# Mutations at the interface between an antibody Fv and an ArsR family regulator

The binder, an antibody Fv, covered two strands of an ArsR family transcriptional regulator, the loop joining them and the edge of the neighbouring helices. This surface mixed charged side chains with exposed hydrophobic ones. All structures and outcomes described here were predicted computationally, and none was tested by experiment.

Target sequence: MSLDLPDTHRTAPEATPVPPERMVAQAQAAAGFLKALSHEGRLMILCHLSNGERSVTELETLLSTRQAAVSQQLARLRQDGLVSARREGKTIWYSIADPKVSRAVAMLYDMFCRP

Starting design: VH: EVQLVESGGGLVQPGGSLRLSCAASGFTLSDDIMNWVRQAPGKGLEWVGEIFNEANGDTTHYAESVKGRFTISRDDSKNSLYLQMNSLKTEDTAVYYCARQKLETPYKKKKPEDDVPWGQGTTVTVSS VL: DIVMTQTPLSLSVTPGQPASISCKSSQSLLTRDGKNSLNWVLQKPGQSPQRLIYEASNRDSGVPDRFSGSGSGTDFTLKISRVEAEDVGVYYCMQTYDPLTFGQGTKLEIK

Residues are numbered sequentially along each chain, not by an antibody scheme, and those given without a chain belong to the target. Each candidate was made from, and compared with, the best design so far, called the template.

## The heavy-chain loops and their neighbours

The first candidate changed heavy-chain isoleucine 33 to phenylalanine, alanine 55 to glycine, asparagine 56 to aspartate and tyrosine 107 to phenylalanine. The isoleucine had rested on Arg87 and Ile92, and the asparagine had hydrogen-bonded to Tyr94. It was a far poorer predicted binder, with no reliable pose to explain why.

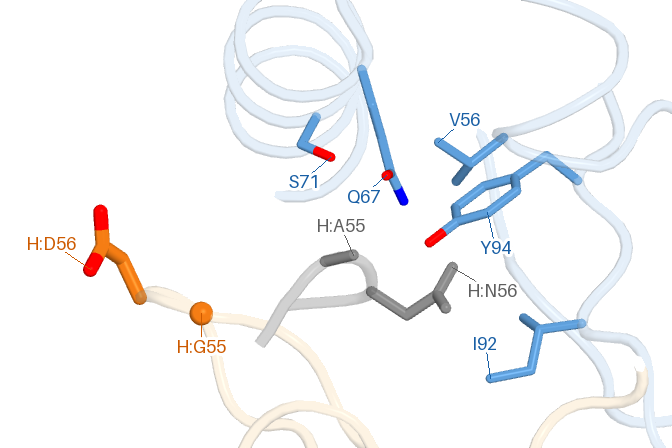
Heavy-chain asparagine 56 to aspartate and alanine 55 to glycine on the template pose, old side chains gray, new ones orange and target residues, including Ile92 and Tyr94, blue. Each close-up shows one of several predicted models, with close polar atoms joined by dashes; the text counts only contacts that most of the models share.

Heavy-chain glutamate 50 to alanine and tyrosine 107 to serine were combined with light-chain threonine 31 to lysine and glutamate 55 to tyrosine. The glutamates had formed salt bridges with Arg87 and Lys90, respectively. Predicted binding weakened greatly. The complex could not be modelled reliably, but lost charge pairing may have contributed.

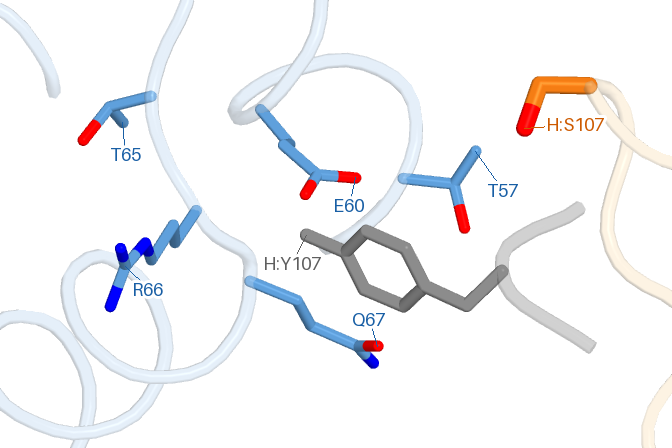
Heavy-chain tyrosine 107 to serine, overlaid on the template pose near Gln67.

Another candidate carried heavy-chain asparagine 53 to isoleucine, alanine 55 to leucine and asparagine 56 to methionine, plus light-chain aspartate 98 to tyrosine. Heavy-chain Asn56 had contacted Ile92 and Tyr94, and the aspartate Arg87. It was predicted to bind far worse and found no settled position, perhaps because larger side chains crowded the surface.

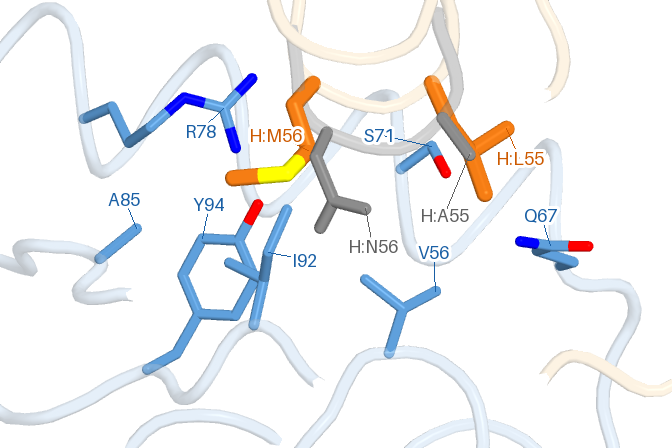
Heavy-chain asparagine 56 to methionine and alanine 55 to leucine, overlaid near Ile92 and Tyr94.

Heavy-chain asparagine 56 to glycine and glutamate 104 to glycine accompanied light-chain aspartate 33 to arginine and leucine 100 to tryptophan. The asparagine had bonded to Tyr94, and the glutamate's backbone to that of Lys90. The set was predicted to be strongly deleterious, and its uncertain pose left the cause open.

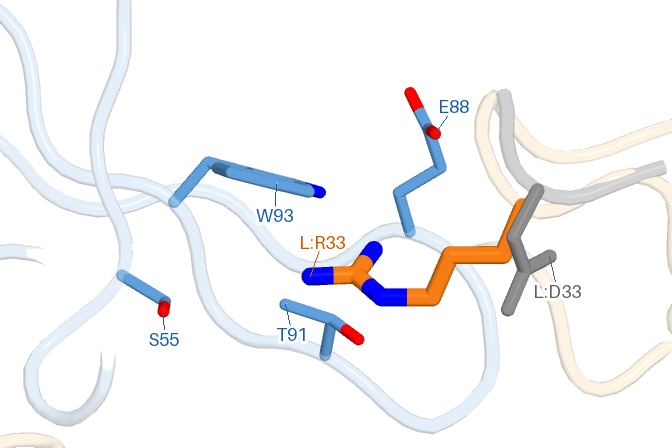
Light-chain aspartate 33 to arginine, overlaid near Glu88 and Trp93.

Heavy-chain glutamate 104 to glycine and tyrosine 107 to phenylalanine were then tried as a pair, at residues touching Lys90 and Gln67. The candidate was a much poorer predicted binder, without a dependable pose. Glycine may have loosened CDR-H3, although the lost tyrosine hydroxyl could also have mattered.

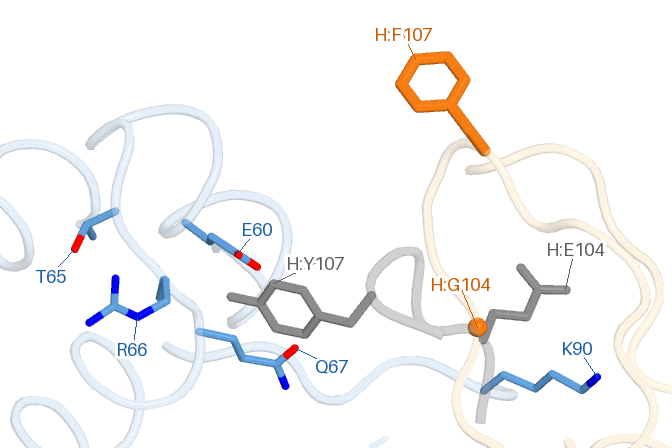
Heavy-chain glutamate 104 to glycine and tyrosine 107 to phenylalanine, with Lys90 and Gln67.

## The strands and their flanking residues

Heavy-chain lysine 102 to aspartate came with light-chain arginine 32 to isoleucine, serine 37 to threonine and threonine 96 to serine. The arginine had formed salt bridges with Glu53 and Glu88 and lain against Trp93, while the others only grazed the target. Predicted binding fell sharply, and no trustworthy pose showed which mutation was responsible.

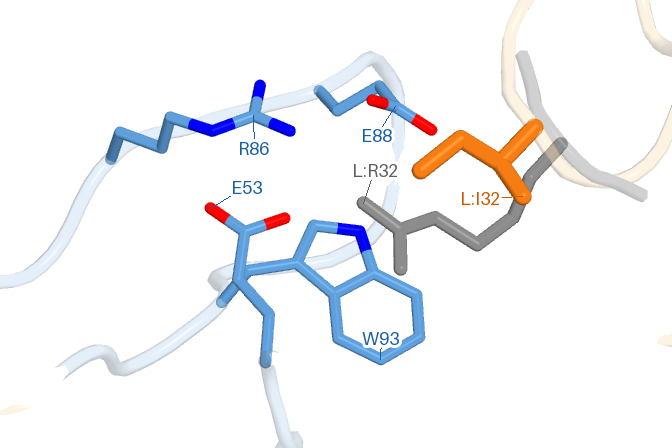
Light-chain arginine 32 to isoleucine, overlaid near Glu53, Glu88 and Trp93.

Heavy-chain phenylalanine 52 to tryptophan and light-chain aspartate 98 to serine altered residues lying against Ile92 and Arg87, respectively. The modelled interface improved, and this candidate became the template. The tryptophan reached Ala85 as well as Ile92, and heavy-chain Thr59 gained a hydrogen bond to Arg78, although light-chain hydrogen bonds to Arg87 and Glu88 disappeared. The larger ring plausibly covered the hydrophobic patch better, but its effect was not separated from the serine's.

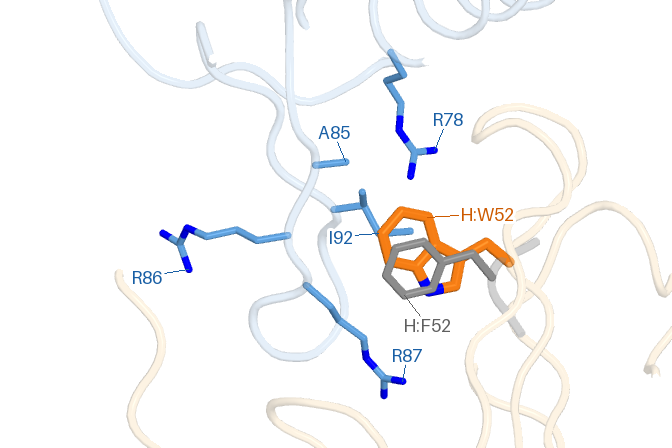
Heavy-chain phenylalanine 52 to tryptophan, with Ala85 and Ile92.

Light-chain arginine 32 to asparagine and proline 99 to alanine replaced the partner of Glu53 and Glu88 and a residue that skimmed Arg87. The pair was predicted to be neutral and was not kept. The asparagine preserved only the backbone hydrogen bond to Glu88, suggesting that the arginine's salt bridges were dispensable.

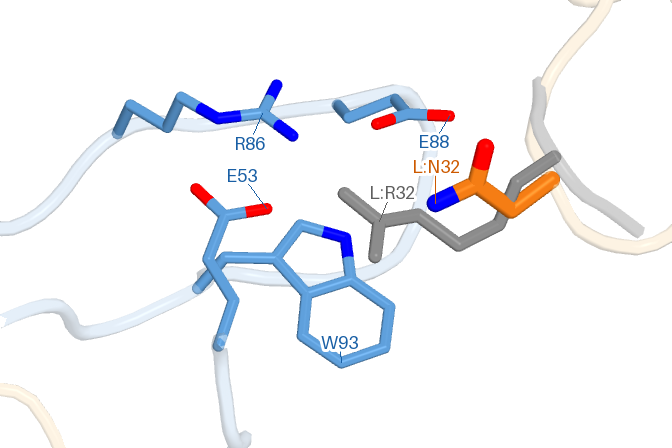
Light-chain arginine 32 to asparagine, with Glu53 and Glu88.

Next, heavy-chain asparagine 53 to histidine, glutamate 54 to arginine and threonine 59 to alanine joined light-chain arginine 32 to glycine. The threonine had bonded to Arg78, and the original arginine to Glu88. This candidate was predicted to bind much worse. Its placement was uncertain, possibly because both chains gave up contacting side chains.

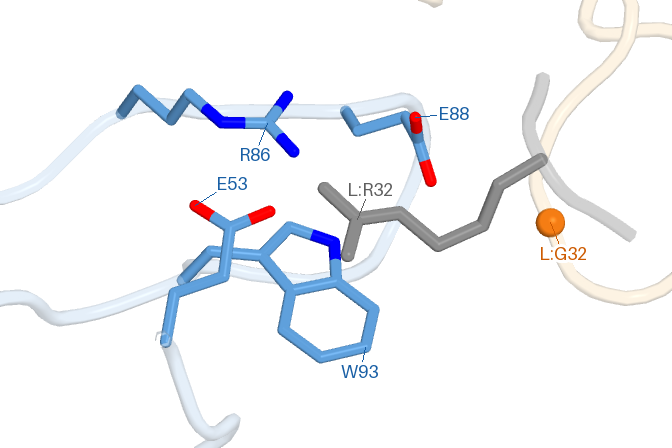
Light-chain arginine 32 to glycine, with Glu88 and Trp93.

Heavy-chain glutamine 101 to aspartate and lysine 102 to glutamine were tested with light-chain arginine 32 to isoleucine and tyrosine 97 to arginine. The original glutamine had bonded to Arg87, and the arginine and tyrosine had flanked Glu88. The modelled interface deteriorated greatly, despite new salt bridges to Arg87, Lys90 and Glu88. These apparently could not offset the losses: the isoleucine hardly reached the target, and light-chain Glu55 released Lys90.

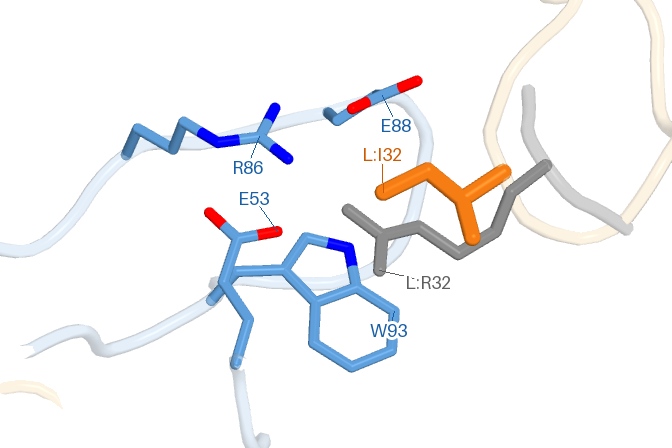
Light-chain arginine 32 to isoleucine, with Glu53, Glu88 and Trp93.

## The connecting loop and the adjacent helix

Heavy-chain threonine 105 to asparagine accompanied light-chain aspartate 33 to arginine, asparagine 36 to serine and serine 37 to glutamine. The old residues had made little or no target contact. The candidate was a better predicted binder and became the template. The arginine paired with Glu58 and leaned on Trp93, the glutamine met Gly89, and heavy-chain Tyr107 gained contact with Thr57 and Thr61. The wider footprint probably helped, though no single mutation could be credited.

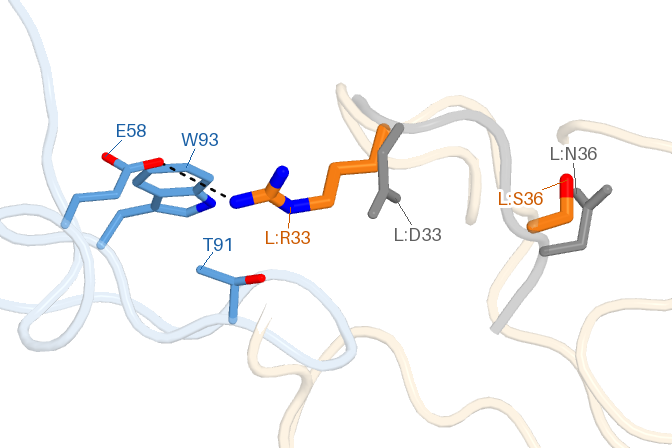
Light-chain aspartate 33 to arginine and asparagine 36 to serine, with Glu58 and Trp93.

Heavy-chain threonine 59 to tryptophan and leucine 103 to tyrosine were combined with light-chain arginine 32 to threonine and proline 99 to arginine. The heavy-chain residues had contacted Arg78, Lys90 and Ile92. These mutations were predicted to weaken binding severely. No convincing pose emerged, so crowding by the new rings remained conjecture.

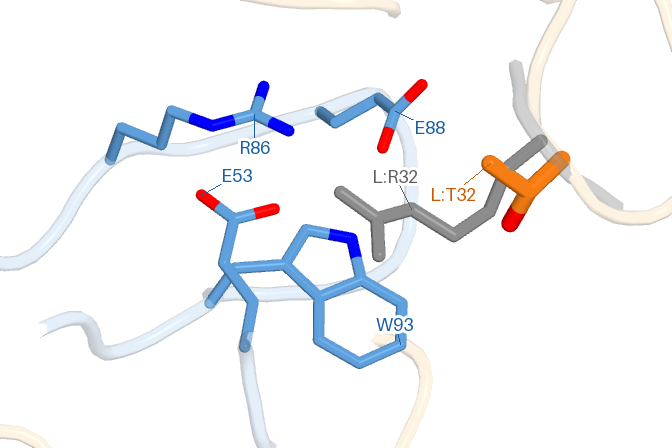
Light-chain arginine 32 to threonine, overlaid near Glu53 and Glu88.

Light-chain arginine 33 to lysine and proline 99 to phenylalanine changed the partner of Glu58 and a marginal neighbour of Arg87. Predicted binding was essentially unchanged, and the template stayed. The lysine kept the Trp93 contact without the salt bridge, which therefore seemed to matter little.

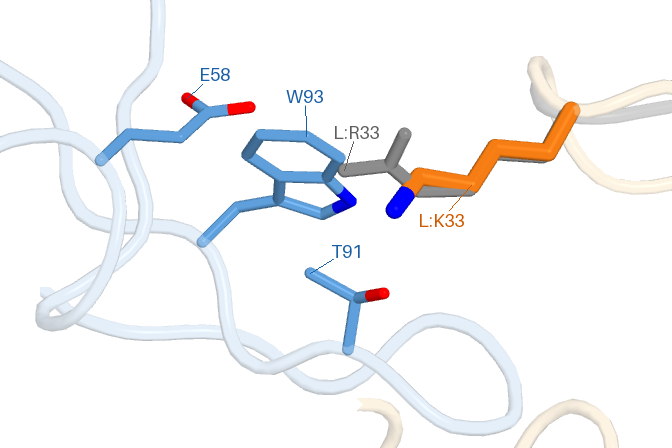
Light-chain arginine 33 to lysine, with Glu58 and Trp93.

Another candidate changed heavy-chain glutamine 101 to glutamate, glutamate 104 to tyrosine, lysine 111 to proline and glutamate 113 to aspartate. Only the first two had steady contacts, with Arg87 and Lys90. The set was predicted to be beneficial and was carried forward. The new glutamate formed a salt bridge with Arg87 and the tyrosine kept the backbone bond to Lys90, while light-chain bridges to Glu58 and Lys90 lapsed. Charge pairing at Arg87 or stiffening by proline may have contributed.

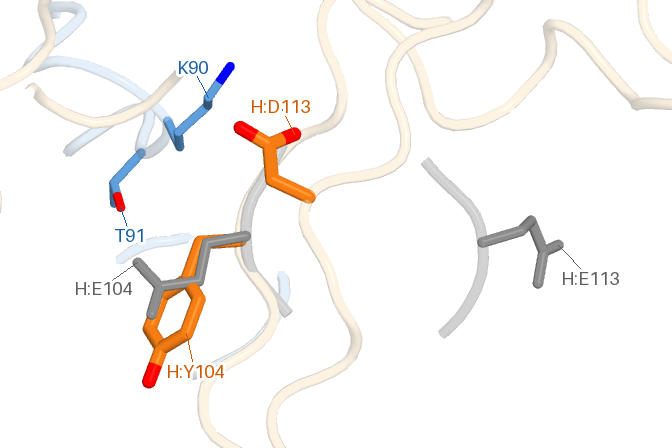
Heavy-chain glutamate 104 to tyrosine and glutamate 113 to aspartate, with Lys90 and Thr91.

Heavy-chain asparagine 56 to glutamate and tyrosine 107 to arginine followed. The asparagine had engaged Arg78, Ile92 and Tyr94, and the tyrosine Thr57, Glu58 and Thr61. This candidate was predicted to bind worse. The glutamate kept the asparagine's contacts, whereas the arginine traded Glu58 and Thr61 for a salt bridge with Glu60, perhaps a poor substitute for a ring lying along the helix.

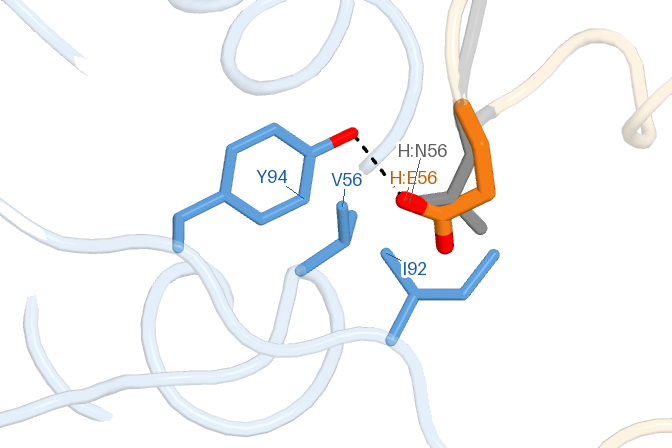
Heavy-chain asparagine 56 to glutamate, with Ile92 and Tyr94.

Heavy-chain isoleucine 33 to aspartate, tryptophan 52 to tyrosine, glutamate 101 to tyrosine and tyrosine 104 to glutamine altered residues covering Ala85, Arg87, Lys90 and Ile92. The result was a far poorer predicted binder that could not be placed reliably. Reduced hydrophobic packing and the loss of a salt bridge to Arg87 were possible causes.

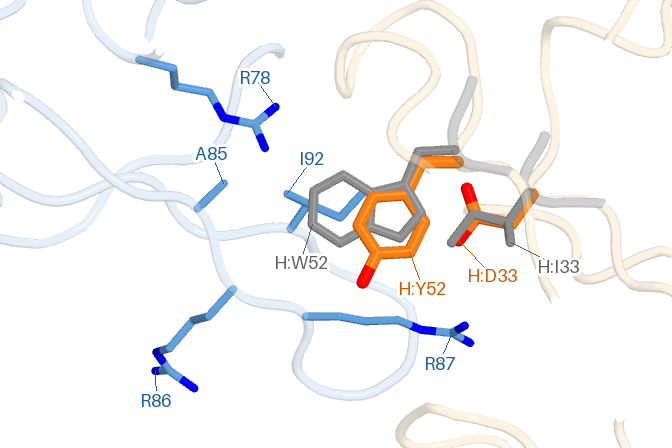
Heavy-chain tryptophan 52 to tyrosine and isoleucine 33 to aspartate, overlaid near Arg87 and Ile92.

Heavy-chain proline 106 to arginine came with light-chain threonine 31 to tyrosine, arginine 32 to valine and tyrosine 97 to lysine. The proline had brushed the helix, and the light-chain residues had all contacted Glu88. The modelled interface deteriorated sharply. The new arginine paired with Glu58 but approached the like-charged Arg54, while the valine and lysine lost hold of Glu88, probably undermining the light chain's grip.

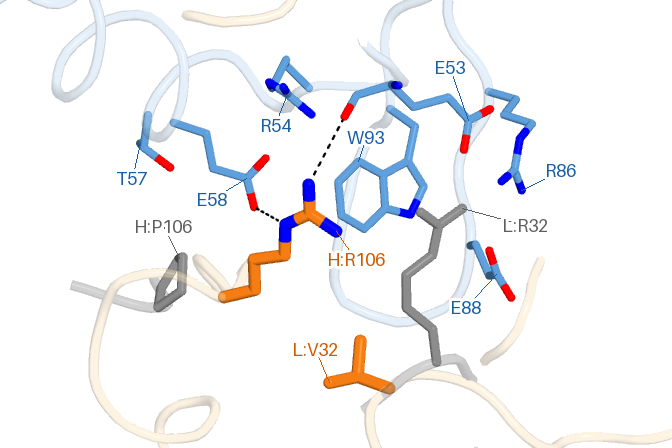
Heavy-chain proline 106 to arginine and light-chain arginine 32 to valine, with Arg54, Glu58 and Glu88.

## The interface as a whole

The best design combined the three retained sets: heavy-chain Trp52 with light-chain Ser98; heavy-chain Asn105 with light-chain Arg33, Ser36 and Gln37; and heavy-chain Glu101, Tyr104, Pro111 and Asp113. It was predicted to bind far better than the starting design, through a confidently modelled interface.

Final design: VH: EVQLVESGGGLVQPGGSLRLSCAASGFTLSDDIMNWVRQAPGKGLEWVGEIWNEANGDTTHYAESVKGRFTISRDDSKNSLYLQMNSLKTEDTAVYYCAREKLYNPYKKKPPDDDVPWGQGTTVTVSS VL: DIVMTQTPLSLSVTPGQPASISCKSSQSLLTRRGKSQLNWVLQKPGQSPQRLIYEASNRDSGVPDRFSGSGSGTDFTLKISRVEAEDVGVYYCMQTYSPLTFGQGTKLEIK

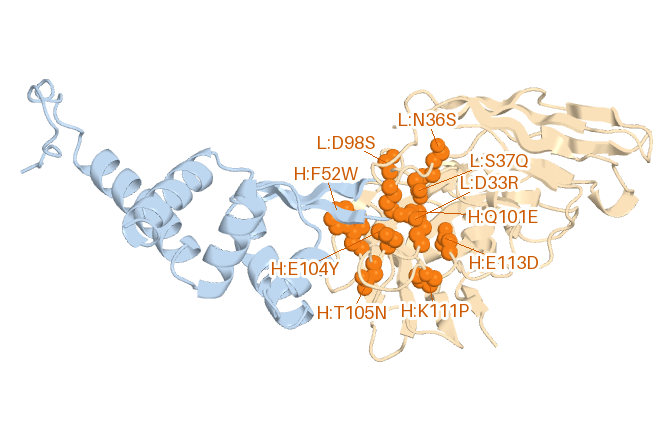
The final complex, with the target pale blue, the binder pale orange and side chains that differ from the start as orange spheres.

The predictions favored acidic heavy-chain residues at 50 and 101 facing Arg87, a large aromatic at heavy-chain 52 over Ala85 and Ile92, and hydrophobic packing by heavy-chain Ile33 and Leu103. Polar heavy-chain Asn56 and Thr59 served Tyr94 and Arg78, while heavy-chain Tyr107 covered the helix. Backbone hydrogen bonds from light-chain 32 and 97 and heavy-chain 104 held the stretch from Glu88 to Lys90.

Light-chain 32 accepted arginine or asparagine, whereas candidates with glycine or a beta-branched residue there, or glycine at heavy-chain 104, were far poorer predicted binders. Because mutations came in groups, these preferences remained inferences. Overall, the predictions favored preserving packing and backbone bonds, and disfavored trading them for additional salt bridges.